# Nanobody design against ribosomal protein eL33

The target is large ribosomal subunit protein eL33: MKGKILSYRRGRRKQNVNQMLIEVENVTSKEDAEKLVGKKLVWETPGGREIKGELIAVHGGKGVLRAKFERNLPGQSITTFVEIEG

The starting nanobody, numbered sequentially along its chain: QVQLQESGGGLVQAGGSLRLSCAASGHTENIGRIGWFRQAPGKEREFVGAIRWNFHFVSYADSVKDRFTISRDNAKNTVYLEMNNLKPEDTAVYYCAARSSGHFFLYEPRYDHYWGQGTQVTVSS

Modelled complex:
């Protein structure tokens, strides 16, 4: 399934840069988002390198989740897409 | 260059099962992922599911989730689509595609590098 990177967790330079807010396609409720906690996801660099992560928590009530990635994501990742397993 | 060959299509009764194969040959070291797509008559080609070559990371379209399973053979350059509880609306030509990078869920012709010729699946009621 498809997700969109909205922002870093805290939106500023002092935030965890390996944690991102993800808006998941066709997920609009907290209840449906909770079913996705624990799922793997991947972001690809422009050069095709894969950076793996995991959905670790629900954020808010509208189908946004927090993801933790294996390394820091660059600011250019914001507004781009991720692939979510399942 | 990479070449893809689908096999395993055919006619099956509703509720039945089929297993499709996608065999990759040539420079397979450049494959990052294999995806399955399907096209019914008069409809656009649609994403079915994909597997990343170097990981056990699989994604599915919602319409086939829990009925279809994608796997690969570690000893071969072959990816399988196991289709269970088939329905008449699953009738289509099934294609596999290979890419070095990019997300298959954004089905756009400019991102697909290699396609198979397709295999027909027909589900009768």
């Amino acid at each position: 399934m498809k997700g969109k990177i909205l922002s870093y967790r805290r939106g500023r330079r002092k935030q965890n840069v390996n944690q991102m807010l993800i808006e998941v396609e066709n997920v609009t409720s907290k209840e449906d988002a909770e079913k996705l906690v624990g799922k793997k996801l991947v972001w690809e660099t422009p050069g095709g390198r894969e950076i793996k992560g995991e959905l670790i928590a629900v954020h808010g009530g509208k189908g946004v989740l927090r993801a933790k990635f294996e390394r820091n994501l660059p600011g250019q990742s914001i507004t781009t897409f991720v692939e979510i397993e399942g | 260059q990479v070449q893809l060959q689908e096999s395993g299509g055919g006619l099956v009764q509703a509720g039945g099962s089929l297993r499709l194969s996608c065999a990759a040959s040539g420079h397979t070291e450049n494959i990052g992922r294999i995806g399955w797509f399907r096209q019914a008559p008069g409809k656009e080609r649609e994403f079915v599911g994909a597997i990343r070559w170097n990981f056990h990371f699989v994604s599915y379209a919602d319409s086939v989730k829990d009925r279809f399973t994608i796997s690969r053979d570690n000893a071969k350059n072959t990816v399988y689509l196991e289709m269970n509880n088939l329905k008449p609306e699953d009738t289509a030509v099934y294609y596999c595609a290979a890419r070095s990078s990019g997300h298959f869920f954004l089905y756009e012709p400019r991102y697909d590098h290699y396609w198979g010729q397709g295999t027909q699946v027909t589900v009768s009621s």

All structures and binding effects described here are computed, and none has been measured.

1. R52H is predicted to bind worse than the starting sequence. The binder's Arg52, in CDR2, lies against the target's Val42 and forms salt bridges with its Glu44, Glu50 and Glu83, carboxylates gathered from separate strands. Histidine is shorter and mostly neutral, so it probably cannot serve this acidic cluster as a guanidinium group does. The variant has no reliable pose in which to check this, and Arg52 stays.

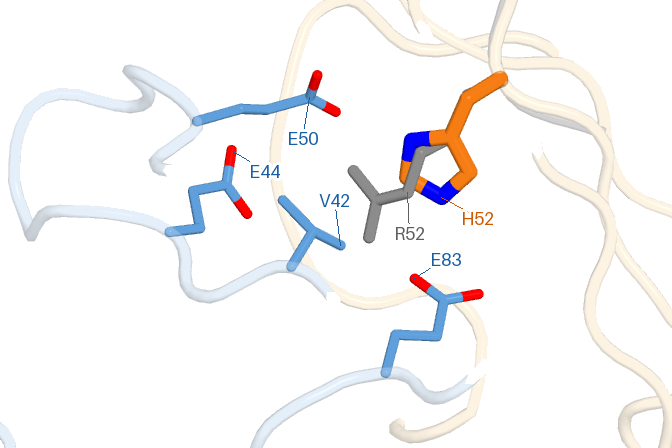
R52H near the target's Val42, Glu44, Glu50 and Glu83, with the old side chain in gray, the new one in orange and target residues in blue. Each close-up shows one of several predicted models, with close polar atoms joined by dashes; only those that persist from model to model count as bonds in the text.

2. R52Y/F105G is predicted to destabilize the complex severely. Besides the charge at binder position 52, it removes the CDR3 ring that rests on the target's Lys2, Phe81, Val82 and Glu83, and glycine has no side chain to offer in its place. Either loss could be costly, but they come together and the variant cannot be placed with confidence. Neither replacement is kept.

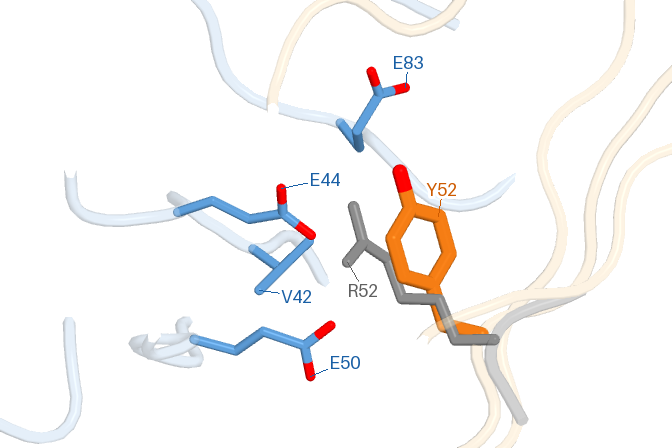
R52Y with the target's Val42, Glu44, Glu50 and Glu83.

3. With F55W, the predicted effect is positive. In CDR2, the binder's Phe55 lies against the target's Glu50 and Lys52. Tryptophan keeps that packing, extends it to Val42 and hydrogen bonds to Glu50, so the benefit plausibly comes from a broader ring that also carries an NH donor. CDR3 adjusts as well: Ser101 gains a hydrogen bond to the backbone of target Gly48, His103 loses its bond to the backbone of target Phe81, and Phe105 leaves target Val82. This variant becomes the parent sequence.

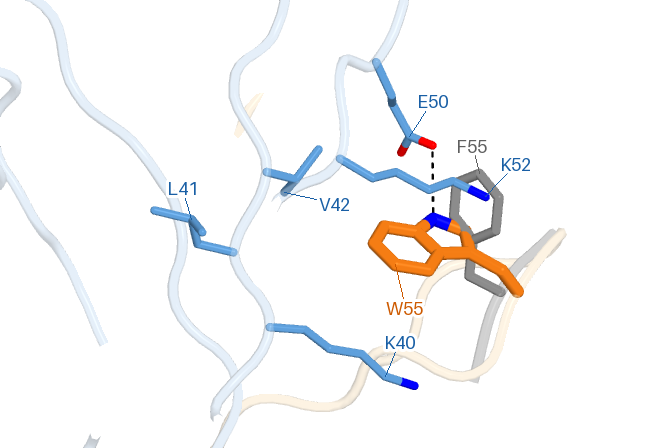
F55W beside the target's Lys40, Leu41, Val42, Glu50 and Lys52.

4. W55I is predicted to bind worse than the parent sequence. Isoleucine still touches the target's Val42, Glu50 and Lys52, but it cannot hydrogen bond to Glu50, and the binder's His103 comes away from target Glu44. Reaching Val42 is apparently not enough, which points to the indole's donor or its flat surface as the useful feature. Trp55 is retained.

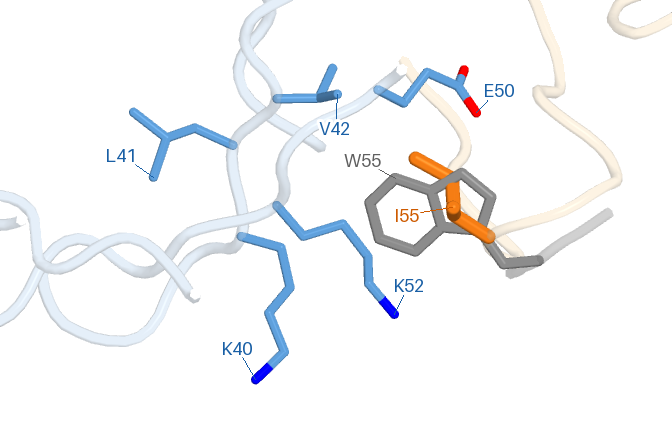
W55I with target residues Lys40, Leu41, Val42, Glu50 and Lys52.

5. R52Y, made on its own, has a strongly negative predicted effect. The parent's salt bridges to target Glu44, Glu50 and Glu83 depend on a positive charge that tyrosine lacks, and no dependable pose emerges. This replacement can therefore do serious damage even with the binder's Phe105 intact. The parent sequence stands.

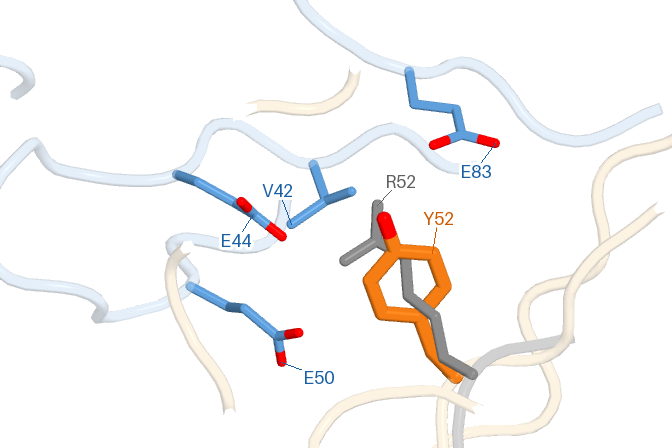
Binder replacement R52Y among the target's Val42, Glu44, Glu50 and Glu83.

6. N54R/S59T, both in CDR2, is predicted to stabilize the complex. Neither asparagine nor arginine at binder position 54 holds a lasting contact with the target. Thr59 preserves serine's hydrogen bond and packing with target Glu83 and also reaches Glu85, presumably through its added methyl group. The binder's framework Tyr60 meanwhile stops packing against target Gly86. Thr59 makes the visible gain, but Arg54 might help through longer-range attraction to the acidic surface, and the trial does not separate them. Both enter the parent sequence.

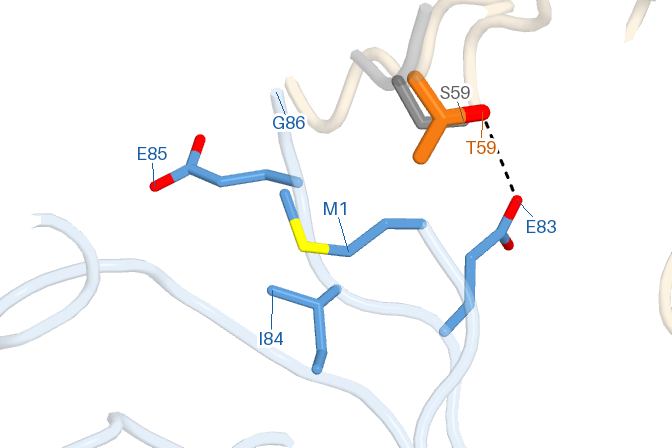
S59T alongside the target's Met1, Glu83, Ile84, Glu85 and Gly86.

7. R52Y on this new parent sequence is predicted to bind far worse. Here the variant has a pose to inspect. The binder's Arg52 packs against target Val42 and Glu50 and pairs with Glu44, Glu50 and Glu83, whereas tyrosine merely leans on Glu50. The neighboring binder residue Trp55 also loses its hydrogen bond to target Glu50, suggesting that the arginine helps organize the contacts around it. The replacement is dropped.

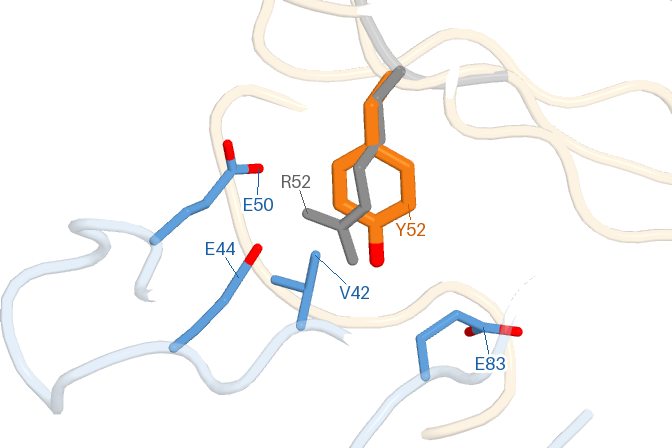
R52Y shown against target residues Val42, Glu44, Glu50 and Glu83.

8. For G32R/V58T the predicted effect is positive. In CDR1, Gly32 has no persistent target contact, while Arg32 forms a salt bridge with the target's Glu50 and a hydrogen bond to the backbone of its Gly48. This is partly an exchange, since the binder's Arg33 gives up its salt bridges to target Glu44 and Glu50. In CDR2, Thr58 keeps valine's main-chain hydrogen bond to target Gly86, a bond that needs no particular side chain. In CDR3, Tyr107 gains a hydrogen bond to the backbone of target Met1, and Leu106 loses touch with target Phe81. Arg32 is the more obvious explanation, though neither replacement is tested alone, and both are carried forward.

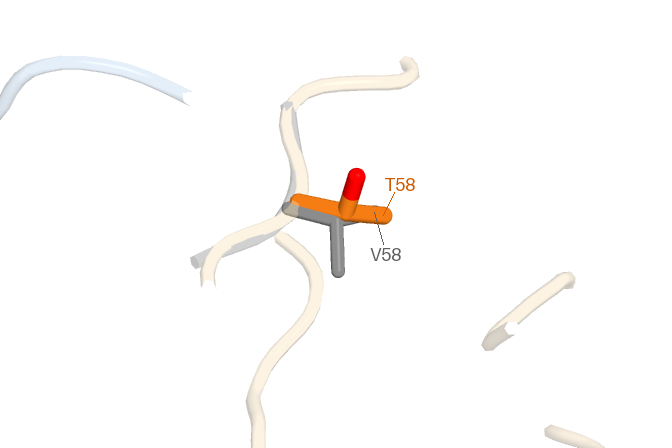
V58T, with no target residue close enough to be drawn.

9. R52Y, now with Arg32 present, is predicted to destabilize the complex greatly. The salt bridges from binder Arg52 to target Glu44, Glu50 and Glu83 have no neutral equivalent, and the variant's position on the target is uncertain. The new CDR1 arginine shares Glu50 as a partner but does not appear able to stand in for Arg52. The parent sequence is unchanged.

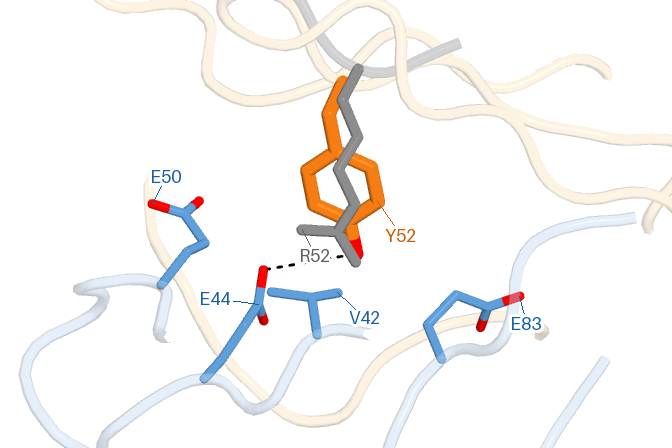
The R52Y site with the target's Val42, Glu44, Glu50 and Glu83.

10. L106S is predicted to bind worse. At this stage neither leucine nor serine at this CDR3 position makes a steady contact with the target, so the contacts do not explain the result. Leucine may support the shape of the binder's loop, but that is conjecture. Leu106 stays.

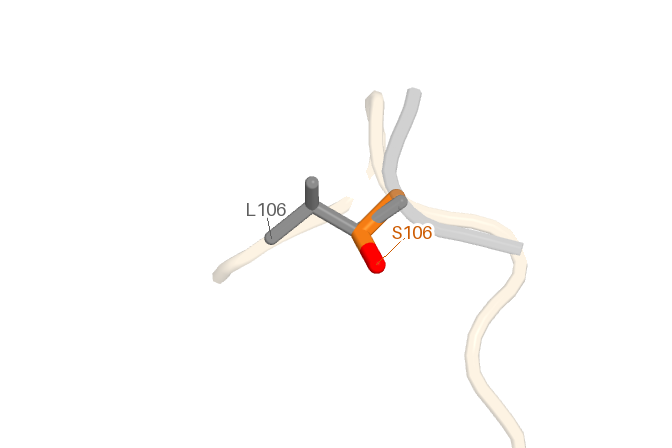
L106S, with no target residue within drawing distance.

11. The predicted effect of F105L is negative. In CDR3, leucine touches the target's Lys2, Phe81 and Glu83 just as phenylalanine does, and adds Val82, while the binder's Arg32 settles against target Gly48. However, the binder's Tyr107 loses its hydrogen bond to the backbone of target Met1. Touching more residues need not mean fitting better: a flat ring may suit this strand surface, or hold CDR3 in place, better than a branched side chain. Phe105 is kept.

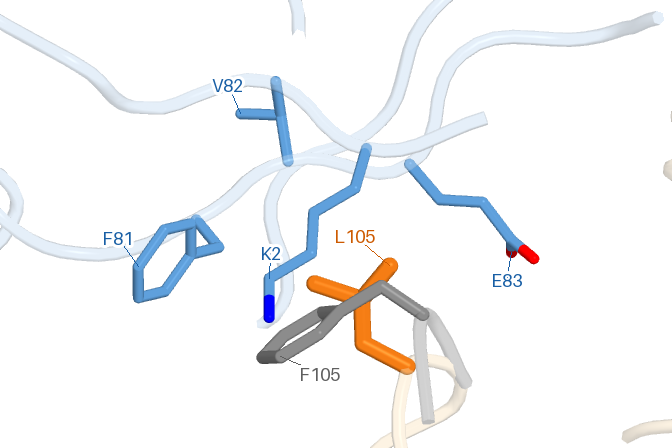
F105L next to the target's Lys2, Phe81, Val82 and Glu83.

12. W55I/G102P is predicted to bind much worse than the parent sequence. Ile55 lies against the target's Glu50 and Lys52 but lacks tryptophan's hydrogen bond to Glu50 and its contact with Val42. In CDR3, Pro102 presses on target Glu44, which glycine only grazes. The binder's Arg32 gains packing with target Gly48, and its Arg52 with target Val42 and Glu44, without rescuing the design. W55I was already unfavorable alone in an earlier parent, and proline may add strain by restricting the loop's backbone. Both are discarded.

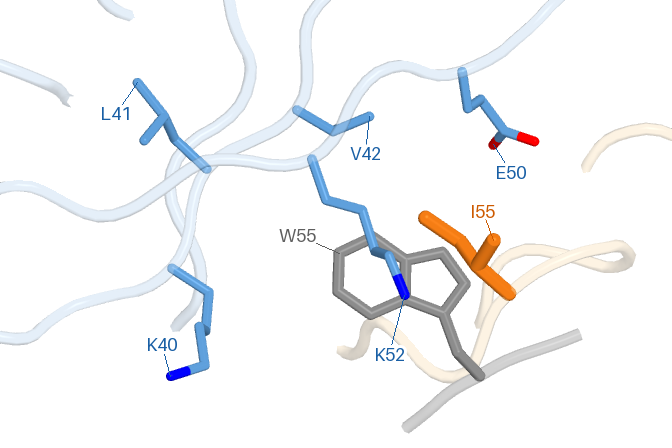
W55I in the setting of target Lys40, Leu41, Val42, Glu50 and Lys52.

13. R52Y/L106S has a large negative predicted effect. It removes the arginine that pairs with target Glu44, Glu50 and Glu83, together with a CDR3 leucine that has no stable target contact, and no trustworthy pose results. Each replacement is unfavorable alone in this parent sequence, and R52Y could account for a loss of this size by itself. Neither is adopted.

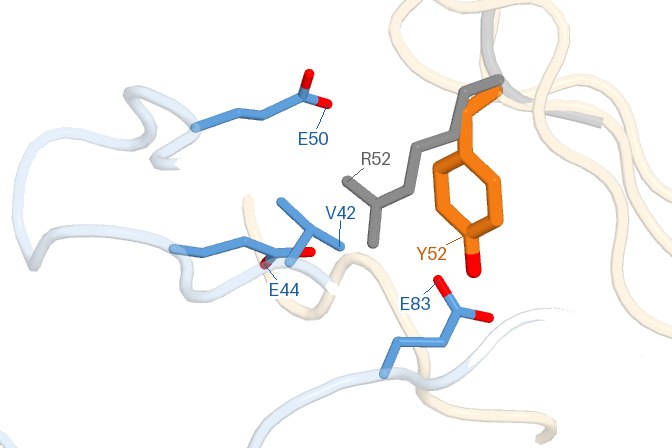
R52Y, with the variant laid onto the earlier design's pose, near the target's Val42, Glu44, Glu50 and Glu83.

14. W55I/F57W is predicted to destabilize the complex severely. The binder's Phe57, in CDR2, nestles across the target's strands, against Lys40, Leu41 and Val42 on one side and Glu83, Ile84 and Glu85 on the other. Tryptophan may be too large for this site, while Ile55 gives up the hydrogen bond to target Glu50. With the pose unresolved and both positions changed, the cost of Trp57 itself is unknown. The parent sequence stands.

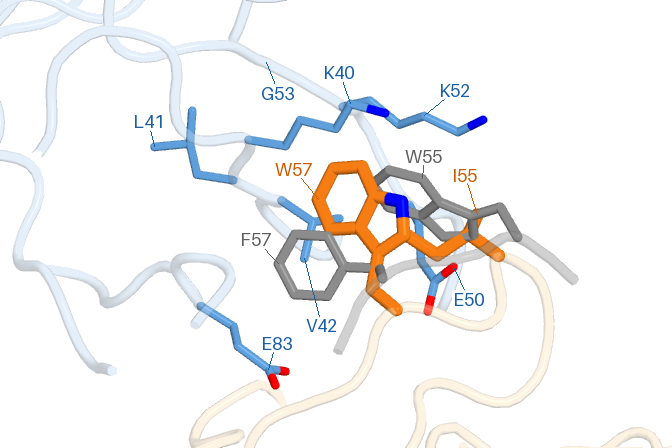
F57W and W55I with the target's Lys40, Leu41, Val42, Glu50, Lys52, Gly53 and Glu83.

15. R52Y/H103G is predicted to bind far worse. The binder's His103, in CDR3, only brushes target Glu44 in this parent sequence, whereas Arg52 is paired with Glu44, Glu50 and Glu83. The variant has no convincing placement, and because R52Y alone is so damaging, the trial says little about position 103. Both original residues stay.

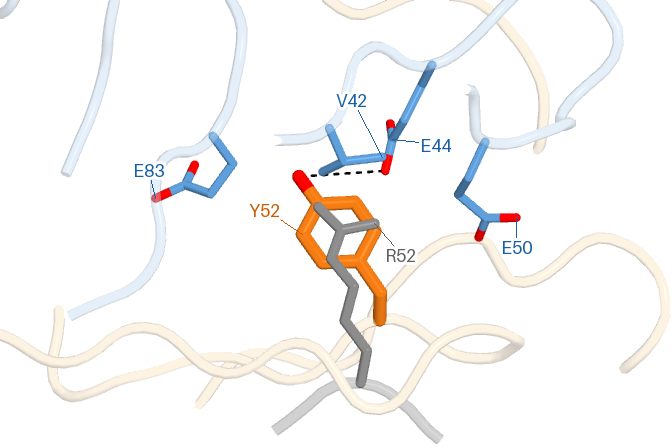
R52Y and the surrounding target residues Val42, Glu44, Glu50 and Glu83.

16. With F57I, the predicted effect is strongly negative, and no reliable pose remains. Isoleucine is still hydrophobic, but it is smaller and branches close to the backbone. It probably cannot span the target surface from Lys40, Leu41 and Val42 to Glu83, Ile84 and Glu85 as the phenyl ring does. Phe57 is retained.

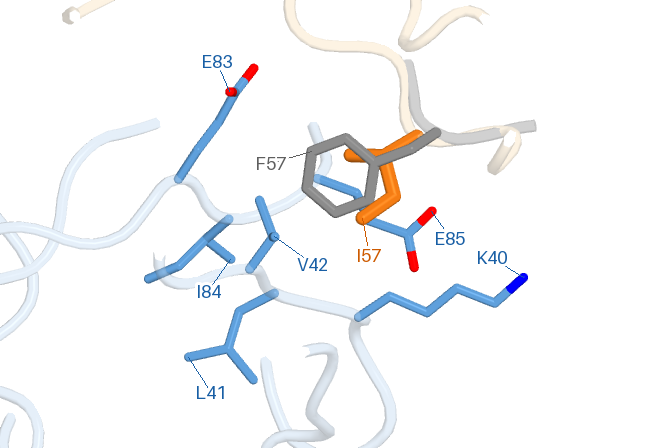
F57I between the target's Lys40, Leu41 and Val42 and its Glu83, Ile84 and Glu85.

17. G102P/E108Y, both in CDR3, is predicted to destabilize the complex greatly. Glycine's faint contact with target Glu44 becomes an equally faint one between proline and target Gly48, and position 108 has no lasting target contact with either side chain. The binder's Tyr107 loses its hydrogen bond to the backbone of target Met1. These small changes hardly explain so large an effect. A distorted loop is possible, and would fit the other trial containing Pro102, but proline is never tested alone. The pair is not kept.

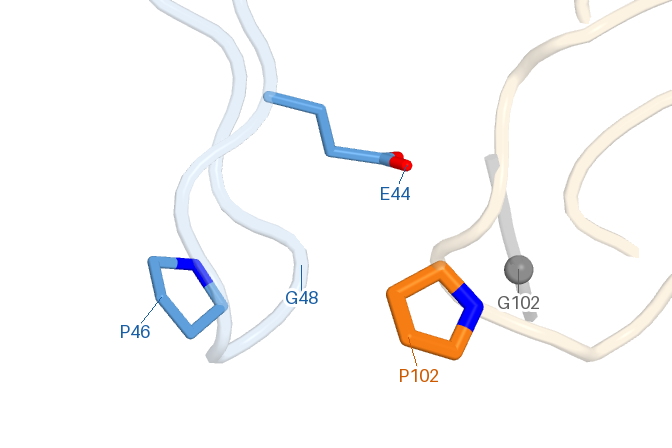
G102P near the target's Glu44, Pro46 and Gly48.

18. F57Y is predicted to bind far worse, and its placement on the target is uncertain. The only addition is a hydroxyl at the tip of the ring that packs against target Lys40, Leu41, Val42, Glu83, Ile84 and Glu85. That group may clash, or be buried without a partner. Taken with the isoleucine result, this suggests a site closely fitted to a plain phenyl ring, and Phe57 stays.

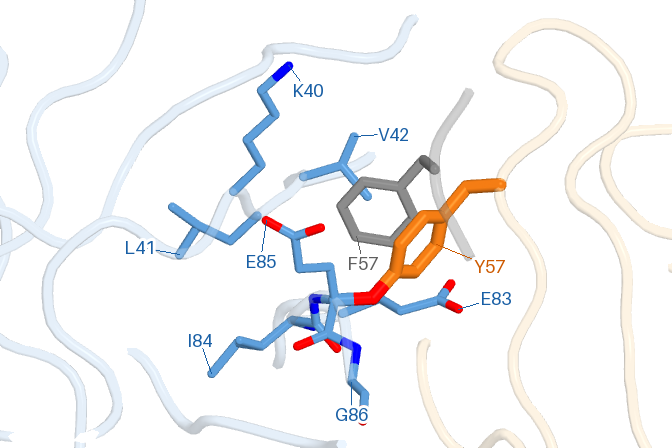
F57Y with the target's Lys40, Leu41, Val42, Glu83, Ile84, Glu85 and Gly86.

The best design is the parent sequence established in trial 8, carrying G32R/N54R/F55W/V58T/S59T. It is predicted to bind far better than the starting nanobody, although its interface is modelled with only moderate confidence.

Its sequence is: QVQLQESGGGLVQAGGSLRLSCAASGHTENIRRIGWFRQAPGKEREFVGAIRWRWHFTTYADSVKDRFTISRDNAKNTVYLEMNNLKPEDTAVYYCAARSSGHFFLYEPRYDHYWGQGTQVTVSS

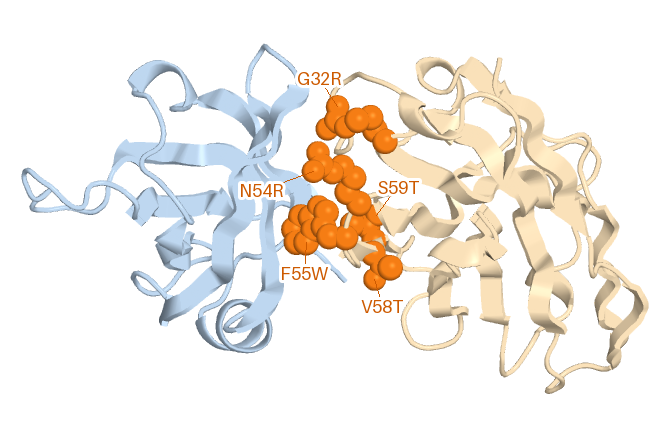
The whole final complex, with the target in pale blue, the binder in pale orange and the side chains that differ from the start as orange spheres.

For this target, the predictions favor positive charge facing the acidic cluster and well-fitted aromatic rings beside it, mostly supplied by CDR2. Binder position 52 needs arginine to pair with target Glu44, Glu50 and Glu83. Position 57 does best with phenylalanine, packed across the strands around target Val42 and Ile84. At position 55, tryptophan covers target Val42 and Lys52 while donating a hydrogen bond to Glu50.

Around this core, the favored design has Arg32 reaching target Glu50 and Gly48, and Thr59 bonding to target Glu83, though each arrived with a second replacement. The backbones of binder Thr58 and Tyr60 bond to target Gly86, which the framework's Lys65 also touches. In CDR3, Phe105 rests on target Lys2, Phe81 and Glu83, Phe104 lies against target Glu44, and Tyr107 bonds to target Met1 and Glu83. The roles of Phe104 and Tyr107 are untested by replacement.

The predictions argue against histidine or tyrosine at binder position 52, isoleucine or tyrosine at 57, and aliphatic substitutes for the rings at 55 and 105. They also favor keeping Leu106 over serine despite its lack of steady contact and, more tentatively, keeping proline out of position 102.